# Editing a minibinder against a Micromonosporaceae polyketide cyclase family protein

The starting design is a helical minibinder of 78 residues, and how it sits on its target is an open question, because the modelling cannot place it reliably. The target is a Micromonosporaceae protein of the polyketide cyclase/dehydrase/lipid transport family, possibly just one domain of it. Every structure and every change in binding described here is a computed prediction, unconfirmed by measurement.

Target sequence: MSRSSVTVGDHGSARHSVSVERVIASPAARIFDLLADPALHARLDGSGTVLGSHARNPRRLFPGATFTMDMRVRVPYRMWNSVVEFEENRRIAWRQELGHHVWRYELEPATDSATMVRETFDWSTCRAKWLIHAMSWAERNQRSMTATLDRLAALVERSY

Starting binder: QKRKMTKKEKKKAVDFILKVLKTGDEEEIKKAWKELNKYLKDIGQNTPAYKEFKDMLFLIKKDPEFRYRFDEKIEELN

This is the structural model for those sequences.
Amino acid sequence: MSRSSVTVGDHGSARHSVSVERVIASPAARIFDLLADPALHARLDGSGTVLGSHARNPRRLFPGATFTMDMRVRVPYRMWNSVVEFEENRRIAWRQELGHHVWRYELEPATDSATMVRETFDWSTCRAKWLIHAMSWAERNQRSMTATLDRLAALVERSY
Amino acid sequence: QKRKMTKKEKKKAVDFILKVLKTGDEEEIKKAWKELNKYLKDIGQNTPAYKEFKDMLFLIKKDPEFRYRFDEKIEELN
């Protein structure tokens, strides 16, 4: 059973973020490759809102890449994203371009064969950050984020 | 004069919007929007508070996930 911890930022830009962390039994490079593949995002998404990757997306994300995901909450829609942080095997983040919130993944080797993975939902640049997150969005996202890290771990383990 | 909405004003705006969304009646929504806009004029259209409120309305109208999260909050109030 995996163990995750939750961190809510309360100063500076960290005031508007929530993170979950998990150790995943895999080298960082392998985990990073899965995160950088938008075709896998629907399989990783713990919220259940990502349907798939648009056919024109790059096969692998890179610094400054834009990509479009087919989404569904109640009805289907498209959402475009921009990669805003990219450090091979260490960090990848993208900004959802309508609300301007950021999804960030940080990878830190714990051992040669295990990596601490931190997933952060950062709404410091969101257009309505103070109002919407005060209504418990951060808490709702924590479960989806924990589920995402669990799916990531399972995907890495299954391909073994 | 540029000022931010107070916590009380923010709460009033949120409660008003949630009440309007709970009714579901477009005519009531139009009336409530006109009334809320009068309130916002009292705090000044060139203020950060007015901009923050307009940004929230923009997302409610344009971002299906943002709208869904608002609707979830309405359901919790029931």
């Amino acid at each position: 059973m995996s163990r995750s911890s939750v961190t809510v930022g309360d100063h500076g830009s960290a005031r508007h973020s929530v993170s979950v962390e998990r150790v995943i039994a895999s080298p960082a490079a392998r985990i990073f490759d899965l995160l950088a593949d938008p075709a896998l995002h629907a399989r990783l998404d713990g919220s259940g809102t990502v349907l798939g990757s648009h056919a024109r997306n790059p096969r692998r994300l890179f610094p400054g890449a834009t990509f479009t995901m087919d989404m569904r909450v109640r009805v289907p829609y498209r959402m475009w994203n921009s990669v805003v942080e990219f450090e091979e095997n260490r960090r990848i983040a993208w900004r959802q371009e309508l609300g301007h919130h950021v999804w960030r993944y940080e990878l830190e080797p714990a051992t040669d064969s295990a990596t601490m993975v931190r997933e952060t939902f950062d709404w410091s640049t969101c257009r309505a950050k103070w109002l919407i997150h005060a209504m418990s969005w951060a808490e709702r996202n924590q479960r989806s984020m924990t589920a995402t890290l669990d799916r990531l771990a399972a995907l890495v383990e299954r391909s073994y | 004069q540029k000022r931010k909405m107070t916590k009380k004003e923010k709460k009033k705006a949120v409660d008003f919007i949630l009440k309007v969304l709970k009714t579901g009646d477009e005519e009531e929504i139009k009336k409530a929007w006109k009334e809320l806009n009068k309130y916002l004029k009292d705090i000044g259209q060139n203020t950060p508070a007015y901009k923050e409120f307009k940004d929230m309305l923009f997302l409610i109208k344009k971002d299906p996930e943002f709208r869904y999260r608002f609707d979830e909050k309405i359901e919790e109030l029931n």

Each mutant is made from the incumbent, the best design so far, and judged against it. Edited residues always belong to the binder.

## 1. F70D

F70 is an aromatic residue in helix 4, with no partners we can assign while the binder is unplaced. The binder is changed by F70D, and what is predicted to follow for binding is impairment.

The mutant cannot be placed reliably either. Trading a phenyl ring for a carboxylate may remove useful hydrophobic surface, but there are no contacts to check that against. The starting design stays.

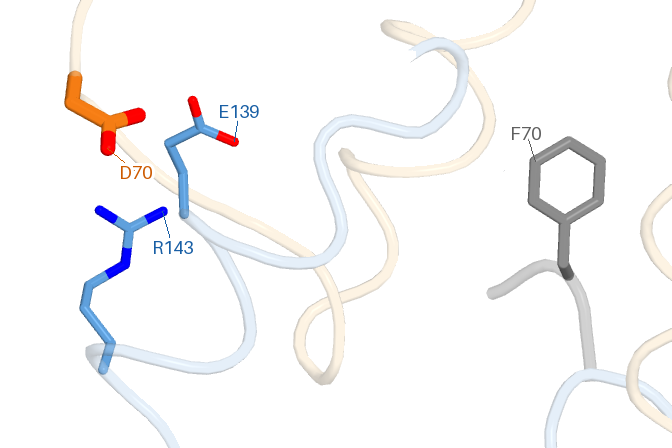
F70D near target E139 and R143, with the old binder laid onto the new pose; in the close-ups the old side chain is gray, the new one orange and target residues blue. Only one of the repeated predictions is pictured each time, with dashes for its possible hydrogen bonds; the text follows the consensus of the predictions, so the two can differ.

## 2. F70W

At the same position, F70W keeps an aromatic ring and enlarges it. The predicted outcome is a loss of binding to the target.

Again no dependable pose emerges. Since both a small acid and a larger ring fall short, the size and shape of phenylalanine may matter, perhaps within the binder's own fold. F70 is retained.

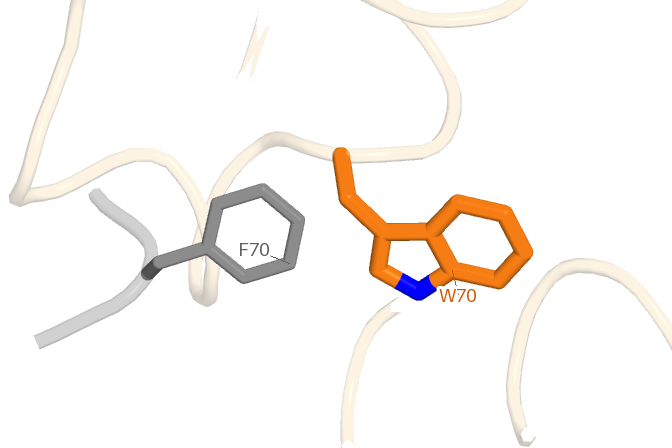
F70W, with the old binder laid onto the new pose and no target residue near enough to draw.

## 3. F66W

F66 lies one turn earlier in helix 4, and its partners are equally unknown. The binder with F66W is predicted to be a weaker hit than the incumbent.

Its position on the target remains unresolved. The indole could be too bulky, though that is only a guess, and the edit is dropped.

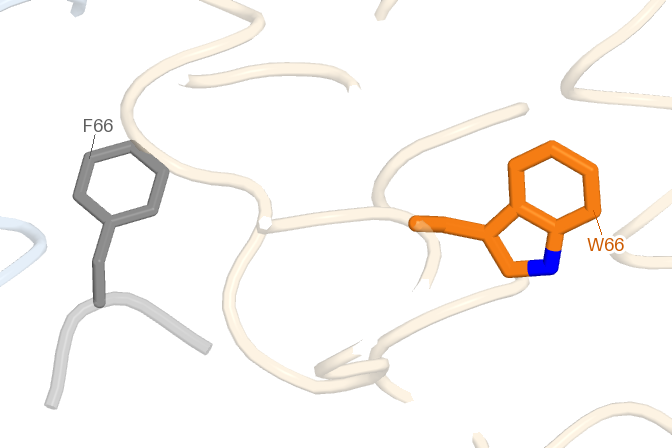
F66W, with the old binder laid onto the new pose and no target residue within drawing range.

## 4. V14F

V14 is a small, branched residue in helix 1 of the still unplaced binder. The V14F mutant is predicted to be a better binder than the incumbent.

There is now a credible pose, in which F14 rests against target L131. The ring reaches farther than valine, and probably supplies hydrophobic surface that helps settle the binder against this nonpolar stretch of target helix. V14F is carried forward.

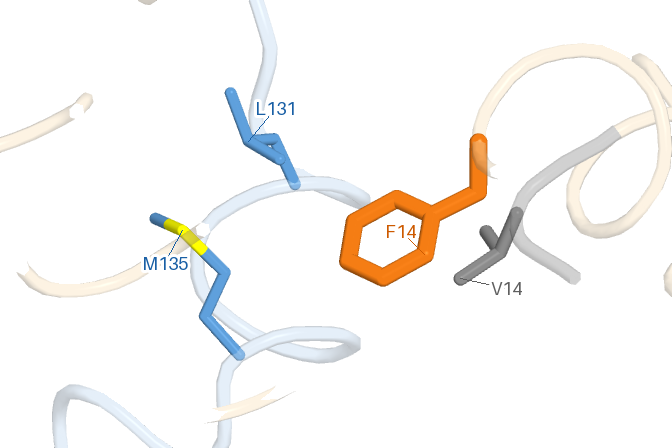
V14F beside target L131 and M135.

## 5. R67E

R67, in helix 4, lies near another positive charge, target R74. R67E reverses the binder's charge there, and the predicted consequence is a severe impairment of binding.

The model can no longer place the binder with confidence. Simple electrostatics would favor a glutamate beside R74, so the contacts do not explain this result. The arginine may help organize the binder itself, and it stays.

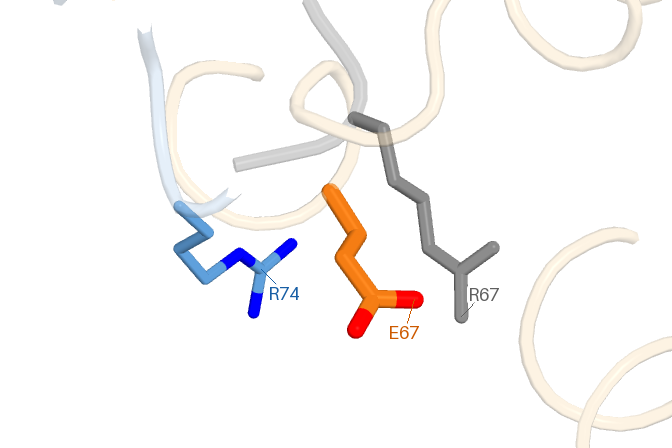
R67E near target R74, with the mutant laid onto the earlier design's pose.

## 6. T47V and D55E

T47, in the loop before helix 3, has no consistent partner on the target, while D55, in helix 3, leans against target R127. The predicted outcome of T47V with D55E is a large gain in binding.

V47 just grazes target W130. E55 still lies against R127 and now forms a salt bridge with it, plausibly because the extra methylene brings the carboxylate within reach. Elsewhere, binder K4 pairs with target E139, and binder K10 hydrogen-bonds to target S136 and the backbone of A134. Binder F66 loses contact with target H101 and L131.

The new salt bridge is an attractive explanation, but the changes are spread across the interface and neither edit is tested alone. Both enter the incumbent.

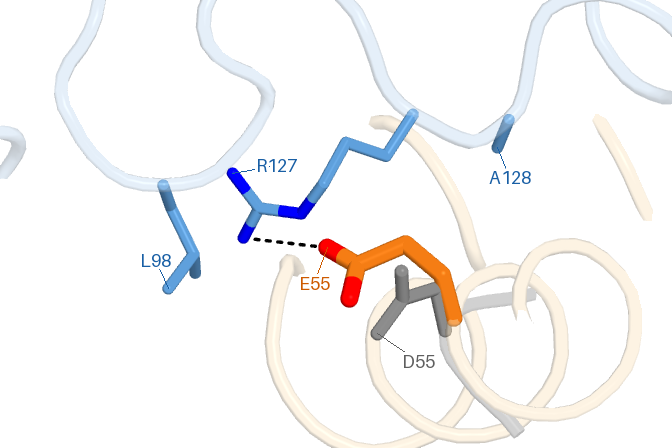
D55E with target L98, R127 and A128.

## 7. N46D

N46, in the same loop as V47, hydrogen-bonds to target W130 through its own backbone. The binder with N46D is predicted to be a comparable hit to the incumbent.

D46 keeps that bond, as one would expect when the main chain makes it. The salt bridge from binder K4 to target E139 disappears, as does the contact of binder F14 with target M135, at little apparent cost. The incumbent is unchanged.

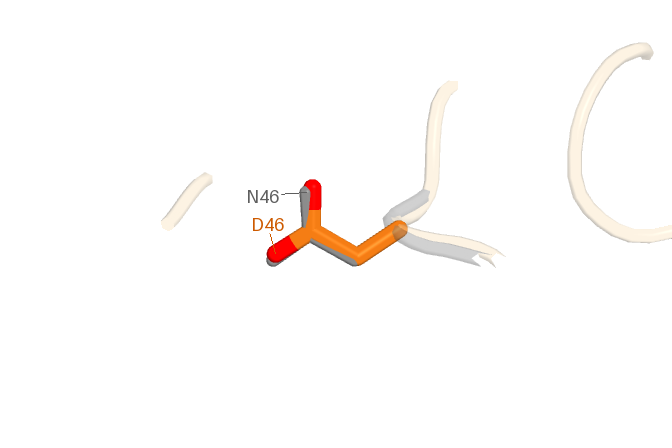
N46D, with no target residue close enough to show.

## 8. Q1M and E35K

Neither Q1, at the N-terminus, nor E35, in helix 2, makes lasting contact with the target. The mutant carrying Q1M and E35K is predicted to bind about as well as the incumbent.

Both new side chains also stay clear of the target, which probably explains why even a charge reversal is tolerated. Binder F66 regains target L131 and binder K73 hydrogen-bonds to target S136, without a net benefit. Neither edit is kept.

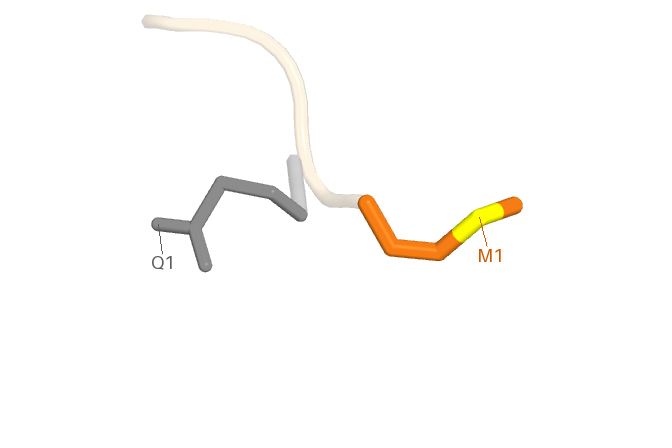
Q1M, with no target residue near enough to appear.

## 9. T23S

T23 sits in the loop after helix 1 and has no regular target partner. The binder is changed by T23S, with no net effect on predicted binding.

S23 does not engage the target either, and removing a methyl group here seems to matter little. Binder F14 again slips off target M135, suggesting that this contact is marginal. T23 stays.

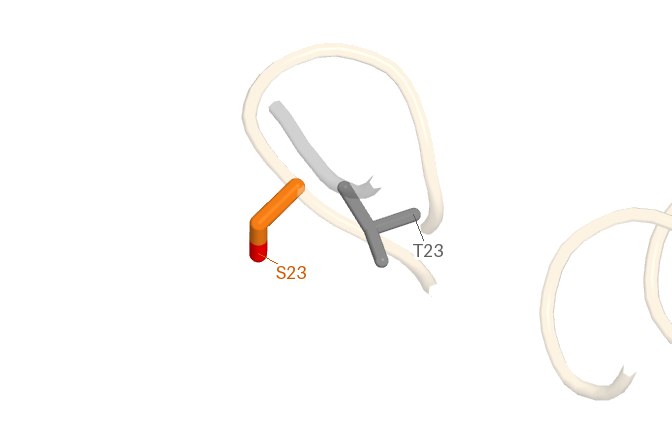
T23S, with no target residue in drawing range.

## 10. E52A

E52, in helix 3, lies against target A128 and hydrogen-bonds to the backbone of target K129 and W130. The predicted outcome of E52A is no real change in binding.

Alanine gives up those interactions and only brushes target R127. Binder A13 picks up target W130, while binder F66 loses target G99 and the salt bridge from binder D71 to target R74 opens.

A carboxylate facing backbone amides at the start of a helix looks ideal, yet it appears dispensable. Its hydrogen bonds may do little more than repay the cost of shedding water. With nothing gained, the incumbent keeps E52.

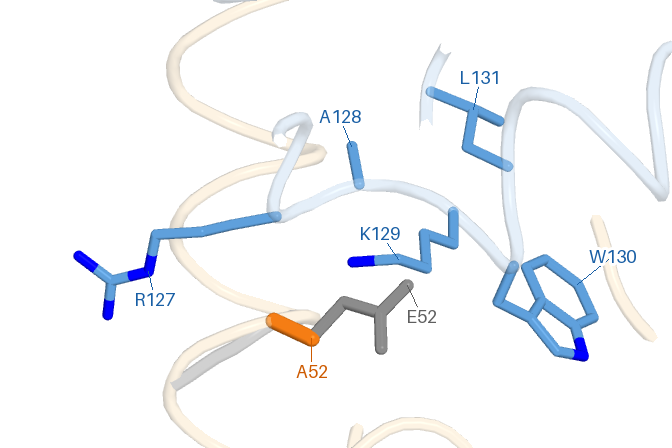
E52A alongside target R127, A128, K129, W130 and L131.

## 11. M56F and D71P

M56, in helix 3, nestles against target A128, W130 and L131, and D71, in helix 4, forms a salt bridge with target R74. The binder with M56F and D71P is predicted to be a far weaker hit than the incumbent.

F56 touches the same residues as methionine did, but P71 no longer engages the target. Binder F58 and L59 come away from target L98, and binder K10 loses its bond to the A134 backbone. New contacts from binder M5, D63 and E65 to target A134, G99 and M79, respectively, do not compensate.

Either edit could be responsible. A rigid ring may fit poorly where methionine can flex, and a proline within helix 4 removes both the charge and a backbone hydrogen-bond donor. Both are discarded.

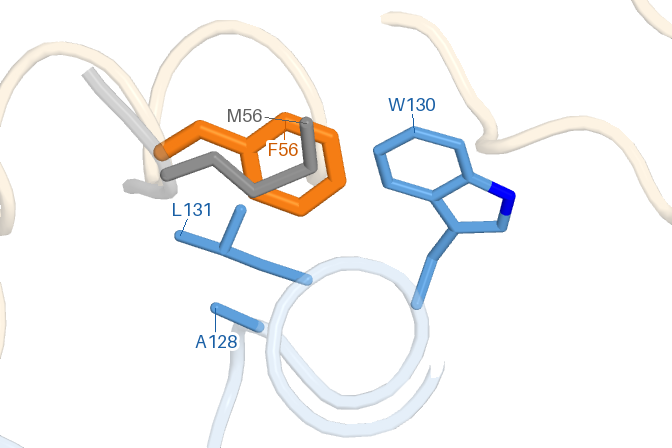
M56F against target A128, W130 and L131.

## 12. I17A and Y68E

I17, in helix 1, makes only glancing contact with target W130, while Y68, in helix 4, lies across target V73 and R74. The mutant with I17A and Y68E is predicted to be a better binder than the incumbent.

A17 is out of contact. E68 sits against target V73 and Y77 and hydrogen-bonds to the backbone of R74 and V75. Nearby, binder D63 bonds to the target G99 backbone, and binder P64 and E65 meet target W80 and Y77, respectively. Binder F14 lets go of target M135, and binder M56 of target A128.

A carboxylate can accept hydrogen bonds from a loop's exposed amides, which may seat helix 4 better than tyrosine does. I17A could contribute too, since the edits are never separated. Both are carried forward.

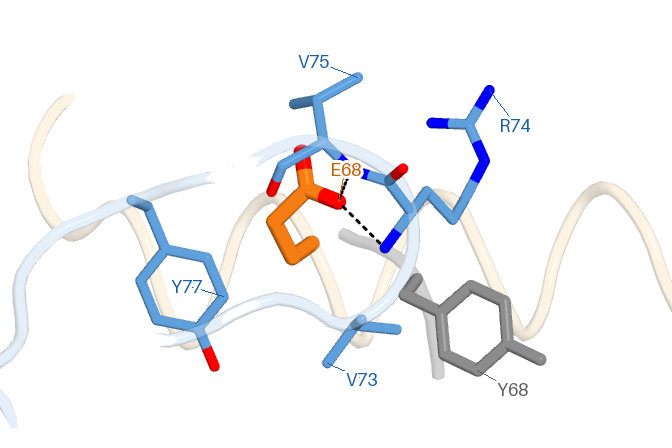
Y68E with target V73, R74, V75 and Y77.

## 13. F70M and E76D

In the incumbent's helix 4, F70 rests on target M135 and E76 forms a salt bridge with target R140. The binder is changed by F70M and E76D, and binding is predicted to be impaired.

D76 preserves the salt bridge, but M70 hardly reaches M135. Binder F14 and F66 move onto M135, and binder E72 onto target R140. Binder K10 and K73 lose their hydrogen bonds to the backbone of target A134 and M135, respectively, although K73 also escapes the positive charge of R140.

Losing the phenyl ring is a plausible cause, consistent with F70D and F70W, but the shorter acid at 76 cannot be cleared of blame. Neither edit is kept.

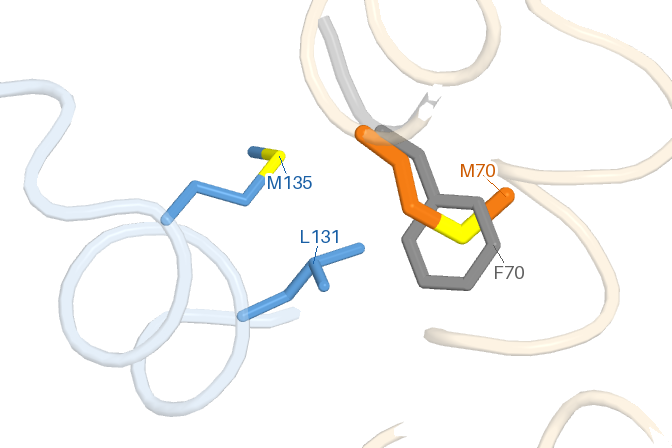
F70M near target L131 and M135.

## 14. L40F

L40, in helix 2, contacts target W130. The predicted outcome of L40F is a loss of binding.

F40 still meets W130, and binder M5 joins it there, while binder F14 and M56 recover target M135 and A128, respectively. However, binder F70 leaves M135, and the hydrogen bonds from binder K10 and K73 to the target backbone go. The larger ring probably shifts the binder along this target helix at the expense of better interactions. Leucine stays.

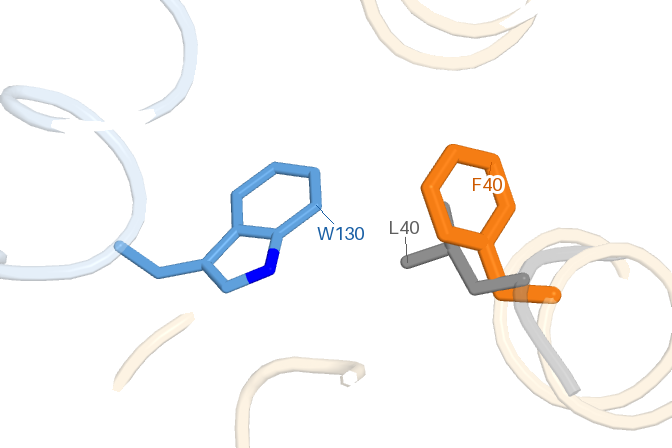
L40F next to target W130.

## 15. L59V and K62R

Both positions are in helix 3, where L59 lies against target L98 and G99 and K62 skims L98. The binder with L59V and K62R is predicted to be a weaker hit than the incumbent.

V59 contacts target R127 instead of L98 and G99, R62 skims L98 much as lysine did, and binder F70 gains target L131. Valine is shorter than leucine and less comfortable in a helix, so poorer coverage of the L98 loop is the likelier cause, though K62R is not excluded. The incumbent stands.

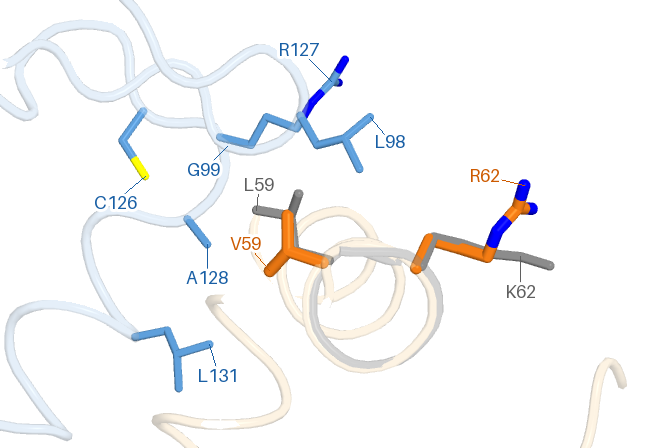
L59V and K62R among target L98, G99, C126, R127, A128 and L131.

## 16. M56Y

M56 now touches target W130 and L131. The M56Y mutant is predicted to be a much worse binder than the incumbent.

Y56 has the same partners and nothing changes elsewhere, so the contacts alone do not account for the drop. Taken with the M56F mutant, it suggests that this spot suits a slim, flexible chain better than a rigid ring. Tyrosine also brings a hydroxyl into nonpolar surroundings. M56 is retained.

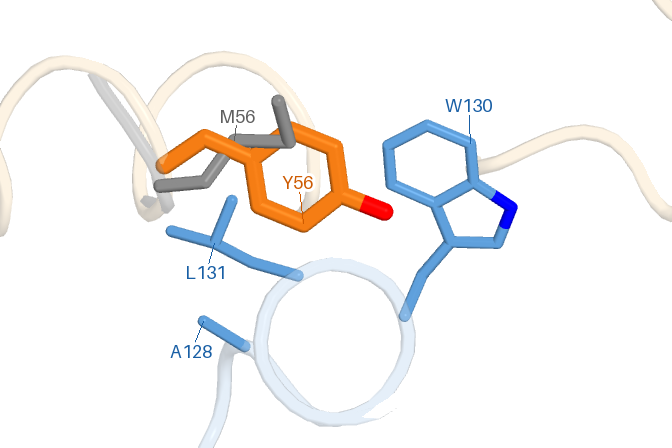
M56Y with target A128, W130 and L131.

## 17. P64L

P64 begins helix 4 and sits against the aromatic target residues Y77 and W80. The binder is changed by P64L, and what follows in the prediction is a severe impairment of binding.

The mutant has no trustworthy pose. Proline suits the first turn of a helix and presents a compact ring to aromatic neighbors, and leucine probably reproduces neither that backbone restraint nor that shape. The edit is dropped.

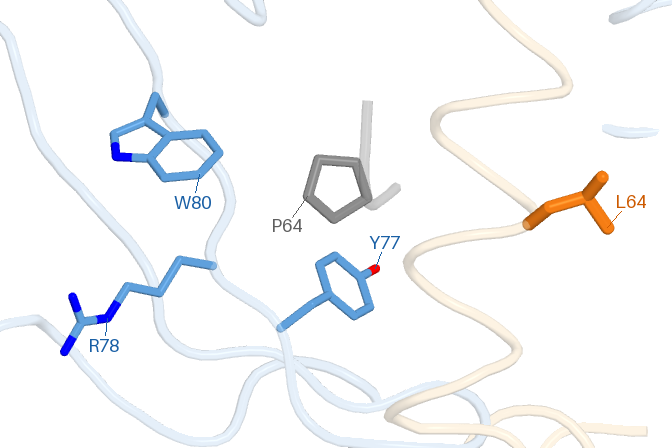
P64L near target Y77, R78 and W80, with the mutant laid onto the earlier design's pose.

## What this target wants from a binder

The best design overall is the mutant from trial 12, carrying V14F, I17A, T47V, D55E and Y68E. It is predicted to bind far better than the starting design, and its interface is modelled with confidence.

Final binder: QKRKMTKKEKKKAFDFALKVLKTGDEEEIKKAWKELNKYLKDIGQNVPAYKEFKEMLFLIKKDPEFRERFDEKIEELN

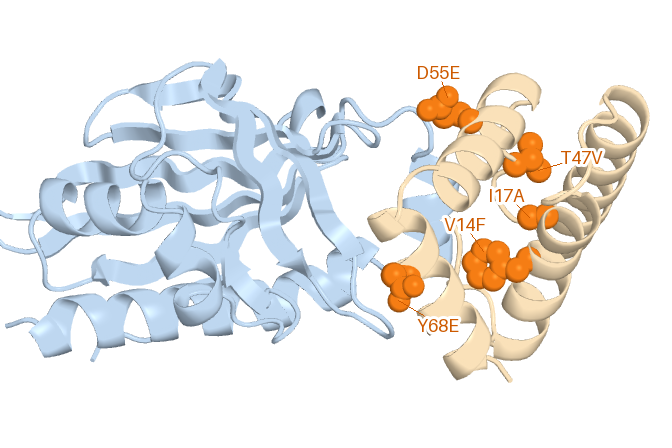
The final complex, with the target pale blue, the binder pale orange and side chains that differ from the start as orange spheres.

The predictions favor well-fitted nonpolar side chains over the target surface formed by W130, L131, A134 and M135. On the binder, that means phenylalanine at 14, which ends up against W130 and A134, along with leucine at 40, methionine at 56 and phenylalanine at 70. Binder P48 and I60 add to this patch, and L59 covers target L98 and G99.

Helix 4 carries much of the rest. The models favor proline at binder position 64, against target Y77 and W80, and retain binder F66 among target G99, H101, C126, L131, I132 and W137. Binder D63 and E65 hydrogen-bond to target Q96, and E65 also to H101, though neither binder position is tested.

Around these contacts, the favored design presents acids. Binder E55 pairs with target R127, binder D71 and E75 with target R74, and binder E72 and E76 with target R140, while binder E68 bonds to the backbone of target R74 and V75. The support for E55 and E68 comes from double edits, so their individual contributions are uncertain.

The predictions argue against aromatic rings at binder positions 40 and 56, leucine at 64, and glutamate at 67, however inviting the neighboring target charge. With less certainty, they also disfavor tryptophan at 66, replacing F70, shortening L59 and putting proline at 71. The substitutions tried at 1, 23, 35, 46 and 52 make little predicted difference, and E52 shows that a residue can look well connected without being needed.